# Substitutions in a minibinder against BamB

The target is outer membrane protein assembly factor BamB from Rhodobacterales.

Target sequence: MSGPPDVAPVTVNGLRIDALHWGKDRGLGQNGGYVTATDPASDTELWAQKVYDITYGDKSPQKYDLFITKLTVVDDGAAVQITDQDGRVFHLDPATRAVRMIMAPVPDAPRPNPRKPS

Starting binder: SIYARIYRLTERITRRIMRVVRANPGSPPYAEAMREGAGVSEKEALRRAEKRLRDYIAWILRQILLN

Structure prediction before any mutation:
């Protein structure tokens, strides 16, 4: 099946963190690069956080979408690392919502790519 | 906007399908949700299945409406 990656949610500091792929549908201006935090007890979404900016060019917008591929719990359950399709890794502290890149893009031989250049 | 239309259709279709899935614990889609969510609660497995479906429906609608 083609489409954005299937990204398992994680629980970090008492919050369920999910990748949000279709940010344009929610008026956020980009597809990919967002996570949401949900209170698991109430199932109430508390916030959505941009992890990285996507710059859209003149081609079909789908050629520029860049999706999160993995969420990893770190810092003894206090933070999440976020991996994208380009192999960048970001650190998000859910308590402060601070985001920083901790691994630059890694040029790679063929990798699974849910983005579909056409 | 087209994105707002995709959002509304995606939510409507996802809700309808998941209502049927949740009501039918013996069905193949329910079994798939339990397999994919091994190690988590049944409620959590269904929530994950709902998100996968929503993301897939949104992708399908883009192929139809934007491509």
């Amino acid at each position: 099946m083609s489409g954005p990656p299937d990204v398992a949610p994680v629980t970090v500091n008492g919050l369920r963190i999910d990748a949000l792929h279709w940010g344009k549908d929610r008026g956020l201006g980009q597809n990919g690069g967002y996570v949401t935090a949900t209170d698991p007890a109430s199932d109430t979404e508390l916030w959505a956080q941009k992890v990285y900016d996507i710059t859209y060019g003149d081609k079909s917008p789908q050629k520029y979408d860049l999706f999160i591929t993995k969420l990893t719990v770190v810092d003894d359950g206090a933070a999440v690392q976020i991996t994208d399709q380009d192999g960048r890794v970001f650190h998000l502290d859910p308590a402060t919502r601070a985001v920083r890149m901790i691994m630059a893009p890694v040029p790679d031989a063929p990798r699974p790519n849910p983005r579909k250049p056409s | 906007s087209i994105y707002a239309r995709i959002y509304r259709l995606t939510e409507r279709i996802t809700r309808r399908i998941m209502r049927v899935v949740r009501a039918n614990p013996g069905s193949p889609p329910y079994a798939e949700a339990m397999r994919e969510g091994a190690g988590v609660s049944e409620k959590e497995a269904l929530r994950r299945a709902e998100k996968r479906l929503r993301d897939y429906i949104a992708w399908i609608l883009r192929q139809i409406l934007l491509n």

Every structure and every effect on binding described here comes from computation, not experiment.

## Trial 1: Tyr3Phe and Asp55Ala

The binder's Tyr3, in helix 1, rests against target Lys24. Its Asp55, in helix 3, contacts target Trp22 and makes a backbone hydrogen bond to it. Does the variant bind less or more avidly than the incumbent, the best design so far?

Prediction: Far less avidly, with no reliable pose. Both substitutions remove polar groups, and their effects cannot be separated here.

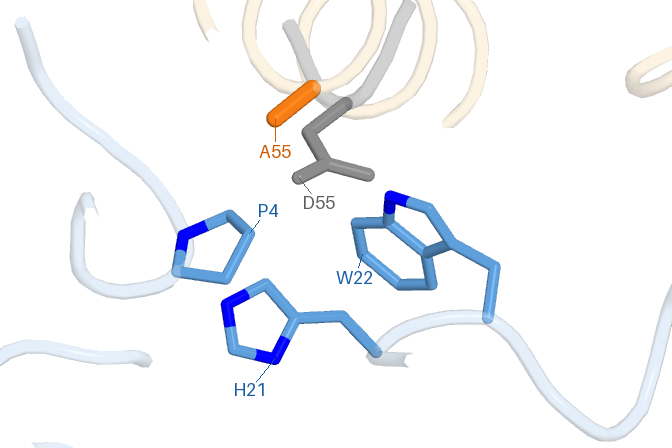
Asp55Ala near target Pro4, His21 and Trp22, with the old side chain gray, the new one orange and target residues blue. The close-ups each come from a single predicted structure, whose polar contacts are dashed; the text counts only contacts that most of the models share.

## Trial 2: Arg48Leu and Lys51Gln

In binder helix 3, Arg48 lies against target Pro9, while Lys51 contacts target Asp18 and hydrogen-bonds to the Ala19 backbone. Does the variant bind more tightly than the incumbent?

Prediction: No, far less tightly. No convincing complex forms, perhaps because two positive charges vanish near an acidic surface.

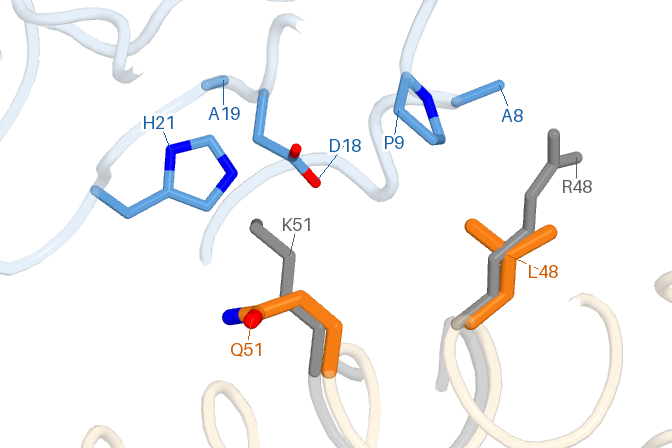
Arg48Leu and Lys51Gln near target Pro9, Asp18 and Ala19.

## Trial 3: Arg48Val and Asn67Phe

Binder Arg48 touches target Pro9, and the terminal Asn67 hydrogen-bonds to target Gln62. How should the variant rank against the incumbent?

Prediction: Below it. Val48 still meets Pro9, but Phe67 finds no lasting partner. The lost hydrogen bond or the lost charge could be responsible.

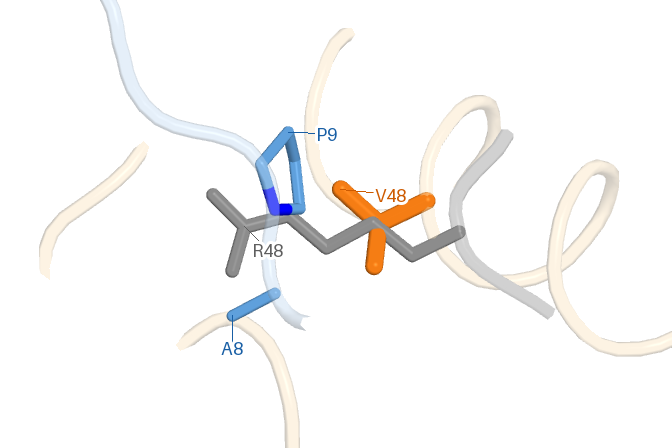
Arg48Val near target Ala8 and Pro9.

## Trial 4: Asp55Glu and Arg62Ala

Binder Asp55 and Arg62, both in helix 3, contact target Trp22, and Arg62 forms a salt bridge with target Asp25. Is binding less or more avid than the incumbent's?

Prediction: Far less avid, and the binder's placement is uncertain. Alanine cannot make the salt bridge, and glutamate may be too long for position 55.

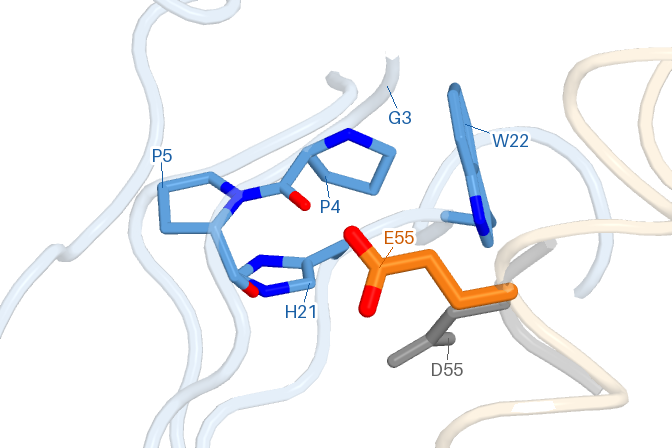
Asp55Glu, laid onto the incumbent's pose, near target Pro4, His21 and Trp22.

## Trial 5: Tyr7Ile and Arg48Gly

Binder Tyr7, in helix 1, leans on target Asp25, and Arg48 on target Pro9. Does the variant hold the target more tightly than the incumbent does?

Prediction: No, much less tightly, without a dependable pose. Glycine offers Pro9 no side chain and may loosen helix 3, though Ile7 could also contribute.

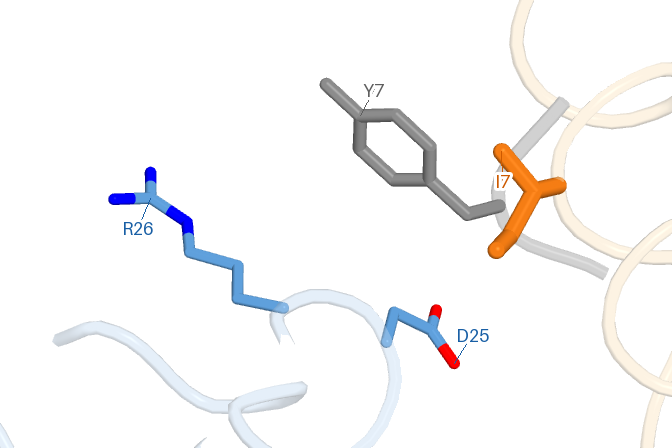
Tyr7Ile near target Asp25 and Arg26.

## Trial 6: Glu44Met and Arg52Leu

In binder helix 3, Glu44 grazes target Pro9 and Arg16, and Arg52 sits against target Asp6. Where does the variant rank beside the incumbent?

Prediction: Below it. Met44 settles against Arg16, Leu52 still touches Asp6, and binder Arg48 gains a salt bridge to Asp6. These gains may not offset placing a hydrophobic side chain beside that acid.

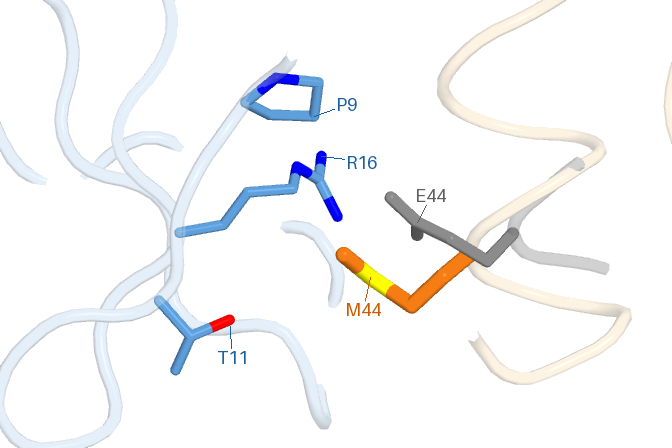
Glu44Met near target Pro9, Thr11 and Arg16.

## Trial 7: Tyr3Phe and Ile6Leu

In binder helix 1, Tyr3 contacts target Lys24, and Ile6 just brushes target Asp25. Does the variant bind less or more avidly than the incumbent?

Prediction: Less avidly. Phe3 stays on Lys24 and Leu6 has no steady contact, which leaves the decline largely unexplained. Since a pose survives with Phe3, Asp55Ala is the likelier cause of trial 1's larger drop.

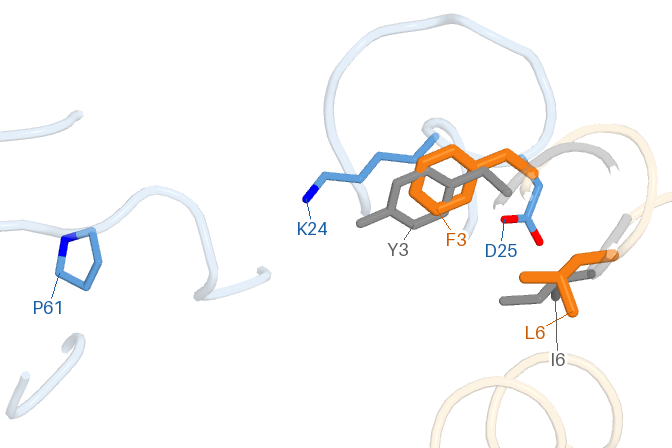
Tyr3Phe and Ile6Leu near target Lys24, Asp25 and Pro61.

## Trial 8: Tyr3Leu and Arg62Tyr

Binder Tyr3 touches target Lys24, while Arg62 lies on target Trp22 and pairs with Asp25. Is binding tighter than the incumbent's?

Prediction: No, about as tight, so the incumbent stays. Leu3 keeps the Lys24 contact. Tyr62 lies on Trp22 and hydrogen-bonds to target Asp25 and Asn31, suggesting that a polar ring can stand in for the salt bridge.

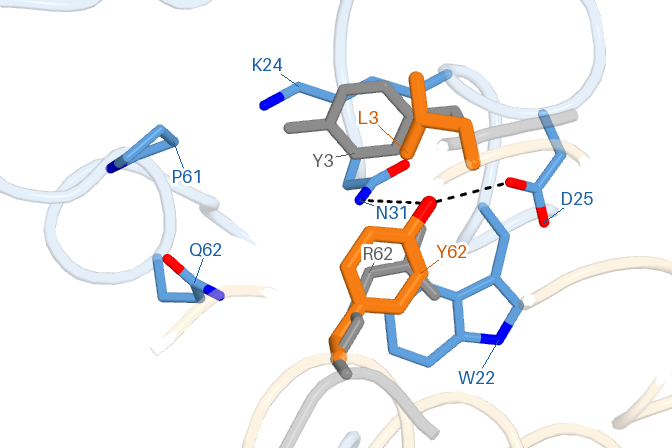
Arg62Tyr and Tyr3Leu near target Trp22, Lys24, Asp25 and Asn31.

## Trial 9: Arg52Ile and Asn67Glu

Binder Arg52 contacts target Asp6, and Asn67 hydrogen-bonds to target Gln62. How does the variant rank against the incumbent?

Prediction: Below it. Ile52 and Glu67 preserve both contacts. The cost may be electrostatic, since the binder becomes more negative against an acidic site.

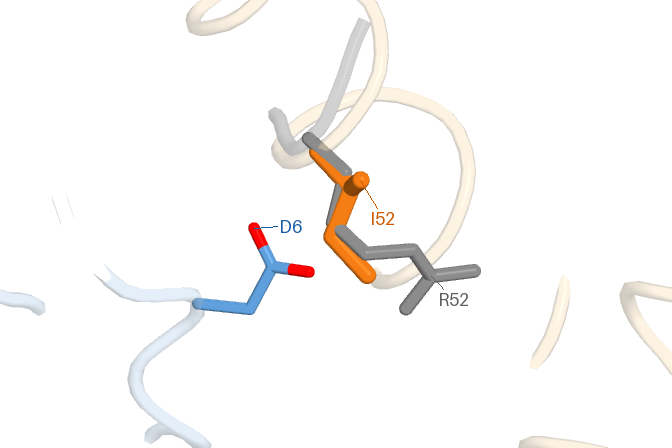
Arg52Ile beside target Asp6.

## Trial 10: Asp55Ser and Arg62Val

Binder Asp55 and Arg62 both meet target Trp22, with Arg62 also bridging to Asp25. Is the variant a less or more avid binder than the incumbent?

Prediction: Far less avid, with no trustworthy pose. Serine may be too small to replace aspartate, and valine has no polar group for Asp25.

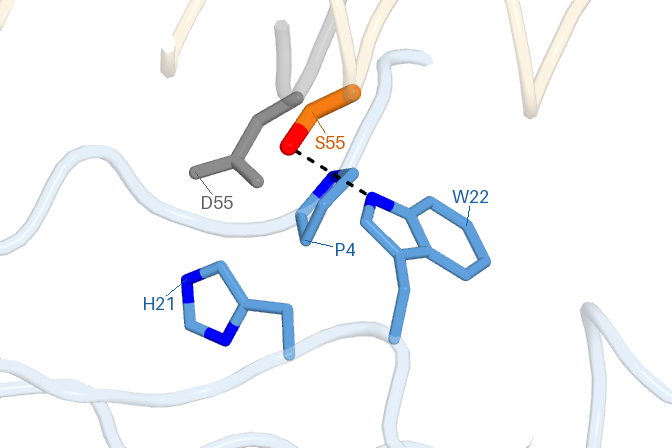
Asp55Ser near target Pro4, His21 and Trp22.

## Trial 11: Arg48Asn and Lys51Glu

Binder Arg48 rests on target Pro9, and Lys51 reaches target Asp18 and the Ala19 backbone. Does the variant bind more tightly than the incumbent?

Prediction: No, far less tightly, and it finds no settled position. Glu51 would face Asp18 with a like charge and could not donate lysine's hydrogen bond, while Asn48 removes another positive charge.

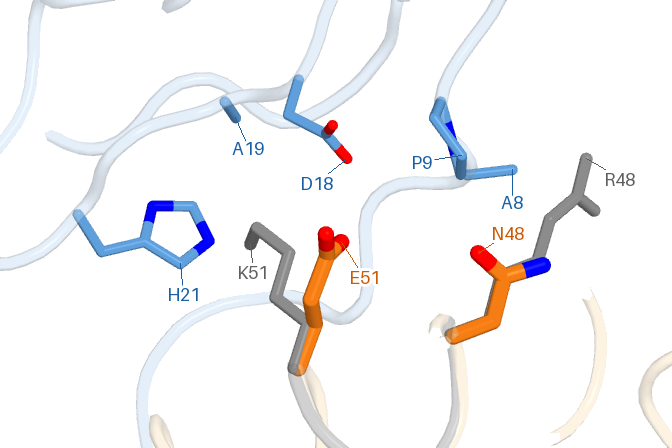
Lys51Glu and Arg48Asn, laid onto the incumbent's pose, near target Pro9, Asp18 and Ala19.

## Trial 12: Tyr7Asp and Glu36Arg

Binder Tyr7 contacts target Asp25. Glu36, in helix 2, sits close to the like-charged target Asp6. How should the variant rank against the incumbent?

Prediction: Above it, and both substitutions carry forward in the new incumbent. Arg36 forms a salt bridge with Asp6, while Asp7 touches Asp25 despite their shared charge. Turning repulsion into attraction at Asp6 probably outweighs that drawback, though neither substitution is tested alone.

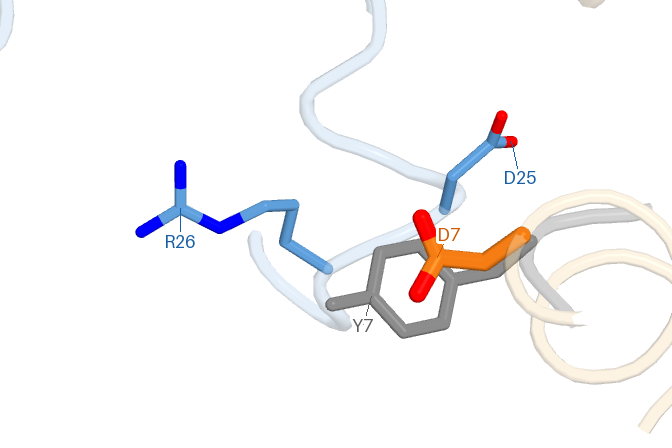
Tyr7Asp near target Asp25 and Arg26.

## Trial 13: Glu44Asp and Arg52Tyr

Binder Glu44 skims target Pro9 and Arg16, and Arg52 lies against target Asp6. Is binding less or more avid than the incumbent's?

Prediction: Less avid. Asp44 makes no steady contact, and Tyr52 touches target Met1 and Asp6. Binder Arg48 bridges to Asp6, but helix 1 loses its packing against target Lys24 and Asp25. That shift, or the missing charge at 52, may explain the decline.

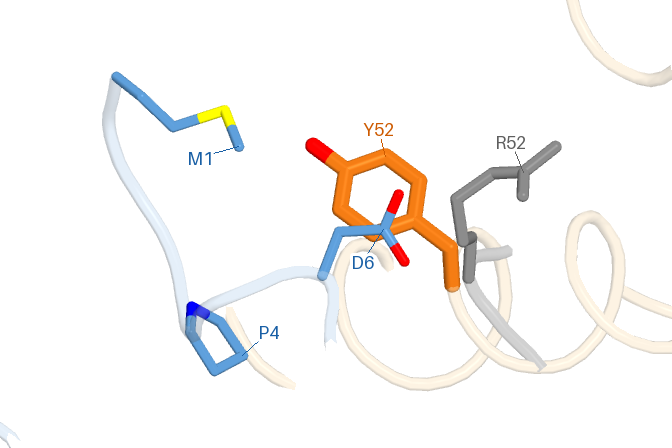
Arg52Tyr near target Met1, Pro4 and Asp6.

## Trial 14: Glu44Ile and Lys51Phe

Binder Glu44 lightly touches target Pro9 and Arg16, while Lys51 contacts target Asp18 and bonds to the Ala19 backbone. Does the variant bind more tightly than the incumbent?

Prediction: No, far less tightly, with no credible pose. Phenylalanine offers neither a charge nor a side-chain hydrogen-bond donor, making it the likelier cause.

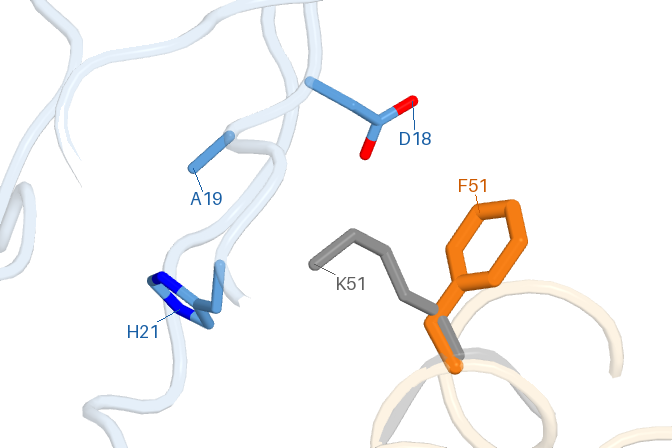
Lys51Phe, laid onto the incumbent's pose, near target Asp18, Ala19 and His21.

## Trial 15: Arg5Leu and Arg62His

Binder Arg5, in helix 1, has no regular contact with the target. Arg62 lies on target Trp22 and forms a salt bridge with Asp25. Where does the variant rank beside the incumbent?

Prediction: Far above it, so both substitutions join the incumbent. His62 nestles against Trp22 and Asp25, hydrogen-bonds to Asp25 and makes a backbone hydrogen bond to target Gln62. Binder Tyr3 gains a hydrogen bond to target Lys24, Asp55 meets target His21, and Asp7's charge is no longer close to Asp25's. The compact polar ring probably allows a closer fit, although Leu5, still away from the target, could help indirectly.

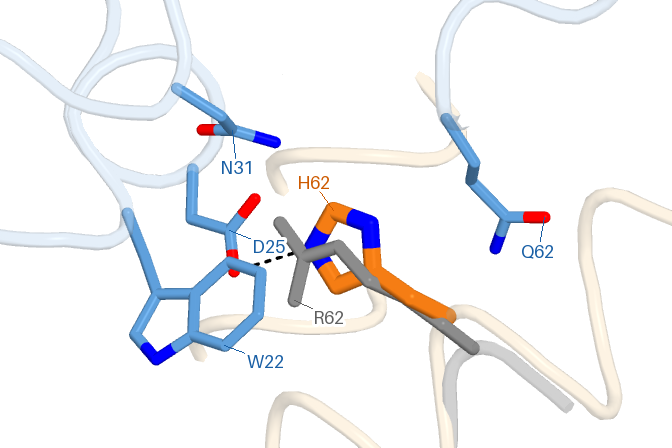
Arg62His near target Trp22, Asp25, Asn31 and Gln62.

## Trial 16: Lys51Arg and Asp55Thr

Binder Lys51 engages target Asp18 and the Ala19 backbone. Asp55 now touches target His21 and hydrogen-bonds to Trp22. Does the variant bind less or more avidly than the incumbent?

Prediction: Far less avidly. Arg51 turns to target Asp6, Pro9 and the Val7 backbone, while Thr55 touches only target Pro4. Binder Arg47 also loses a salt bridge to Asp18. Even with a positive charge kept at 51, the central hydrogen bonds disappear, which suggests that side-chain shape matters here.

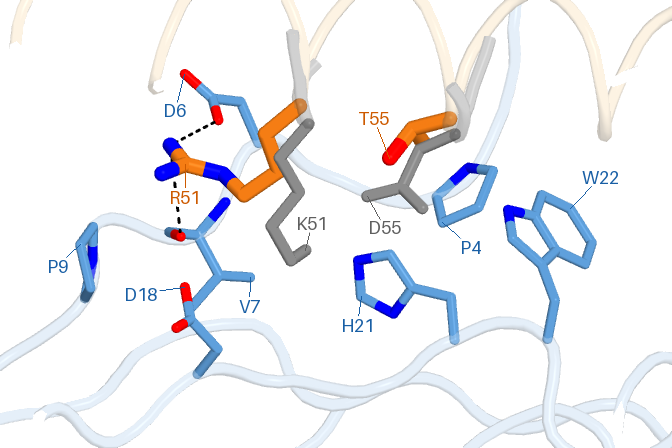
Lys51Arg and Asp55Thr near target Pro4, Asp6, Val7, Asp18 and Trp22.

## Trial 17: Arg47Trp and His62Lys

Binder Arg47, in helix 3, lies against the like-charged target Arg16 and pairs with Asp18. His62 contacts target Trp22, Asp25 and Gln62. Is binding tighter than the incumbent's?

Prediction: No, less tight. Trp47 covers target Arg16, Asp18 and Asp43, and Lys62 stays on Trp22 and bridges to Asp25. However, the Gln62 bond goes, as do hydrogen bonds from binder Tyr3 to Lys24 and Asp55 to Trp22. A flexible lysine may support this network less well than histidine.

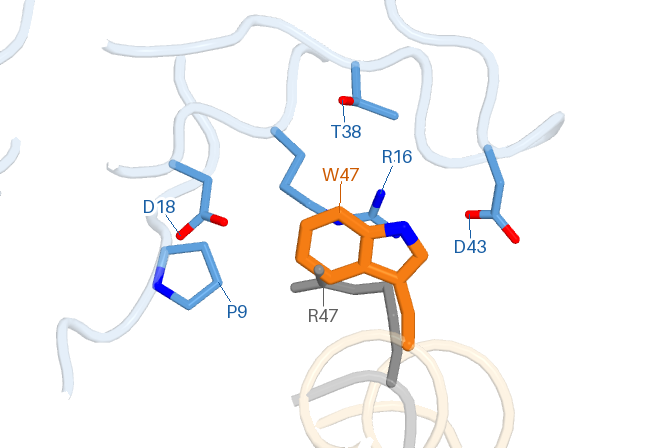
Arg47Trp near target Arg16, Asp18 and Asp43.

## Trial 18: Ala4Arg and Lys51Trp

Binder Ala4, in helix 1, grazes target Asp25. Lys51 contacts target Asp18 and bonds to the Ala19 backbone. How should the variant rank against the incumbent?

Prediction: Below it. Trp51 keeps both interactions, presumably donating the hydrogen bond from its ring NH, but lacks lysine's charge. Arg4 hardly reaches Asp25, and binder Tyr3 and His62 no longer press against that residue. Either substitution could carry the cost.

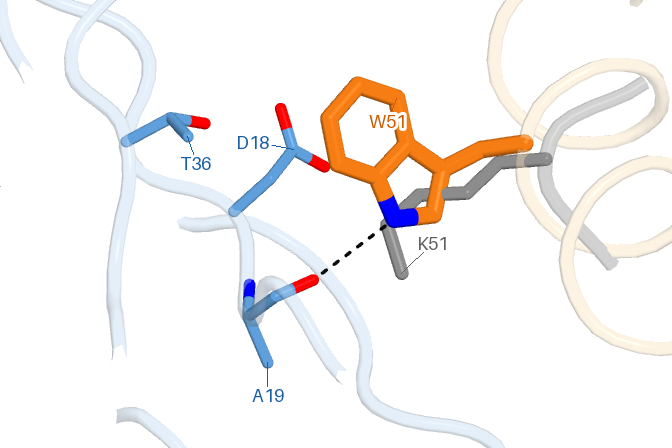
Lys51Trp near target Asp18, Ala19 and Thr36.

## Trial 19: Glu44Arg and His62Asn

Binder Glu44 brushes target Pro9 and Arg16, and His62 engages target Trp22, Asp25 and Gln62. Is binding less or more avid than the incumbent's?

Prediction: Less avid. Arg44 finds no steady partner. Asn62 keeps the Trp22 contact and the Asp25 hydrogen bond, but not the Gln62 bond. Binder Tyr3 and Arg47 also lose their bonds to target Lys24 and Asp18. Hydrogen bonding alone seems not to reproduce histidine's fit.

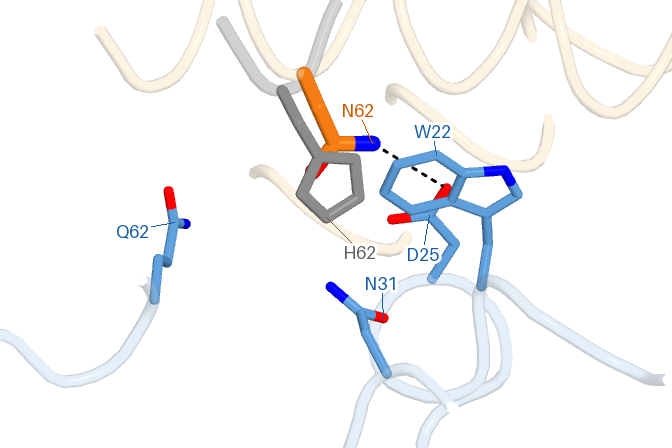
His62Asn near target Trp22, Asp25, Asn31 and Gln62.

## The final design

The best design is the incumbent from trial 15, carrying Arg5Leu, Tyr7Asp, Glu36Arg and Arg62His. It is predicted to bind far better than the starting binder, with a confidently modelled interface.

Final binder: SIYALIDRLTERITRRIMRVVRANPGSPPYAEAMRRGAGVSEKEALRRAEKRLRDYIAWILHQILLN

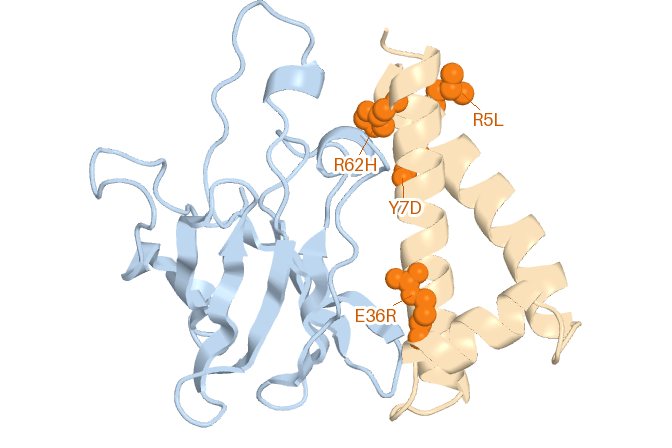
The final complex, with the target pale blue, the binder pale orange and side chains that differ from the start as orange spheres.

## What this target wants from a binder

Binder helix 3 carries most of the interface. Around target Trp22, the predictions favor aspartate at binder position 55 and a compact polar ring, histidine, at 62, where it also bonds to Asp25. Binder Ala58 and Trp59 contact Trp22 too, and Trp59 covers the target's N-terminus, but neither is varied. In helix 1, Tyr3 supplies packing and a hydrogen bond to target Lys24.

Along the acidic surface, the predictions favor positive side chains: lysine at binder position 51 for target Asp18 and the Ala19 backbone, and arginine at 47 for Asp18, at 36 and 52 for Asp6, and at 48 beside Pro9.

They disfavor an acid facing target Asp6, uncharged replacements at binder positions 48 and 52, and substitutions for Lys51. Above all they disfavor replacing Asp55, since every variant that does so fares far worse. All substitutions come in pairs, so these preferences for single positions remain inferences.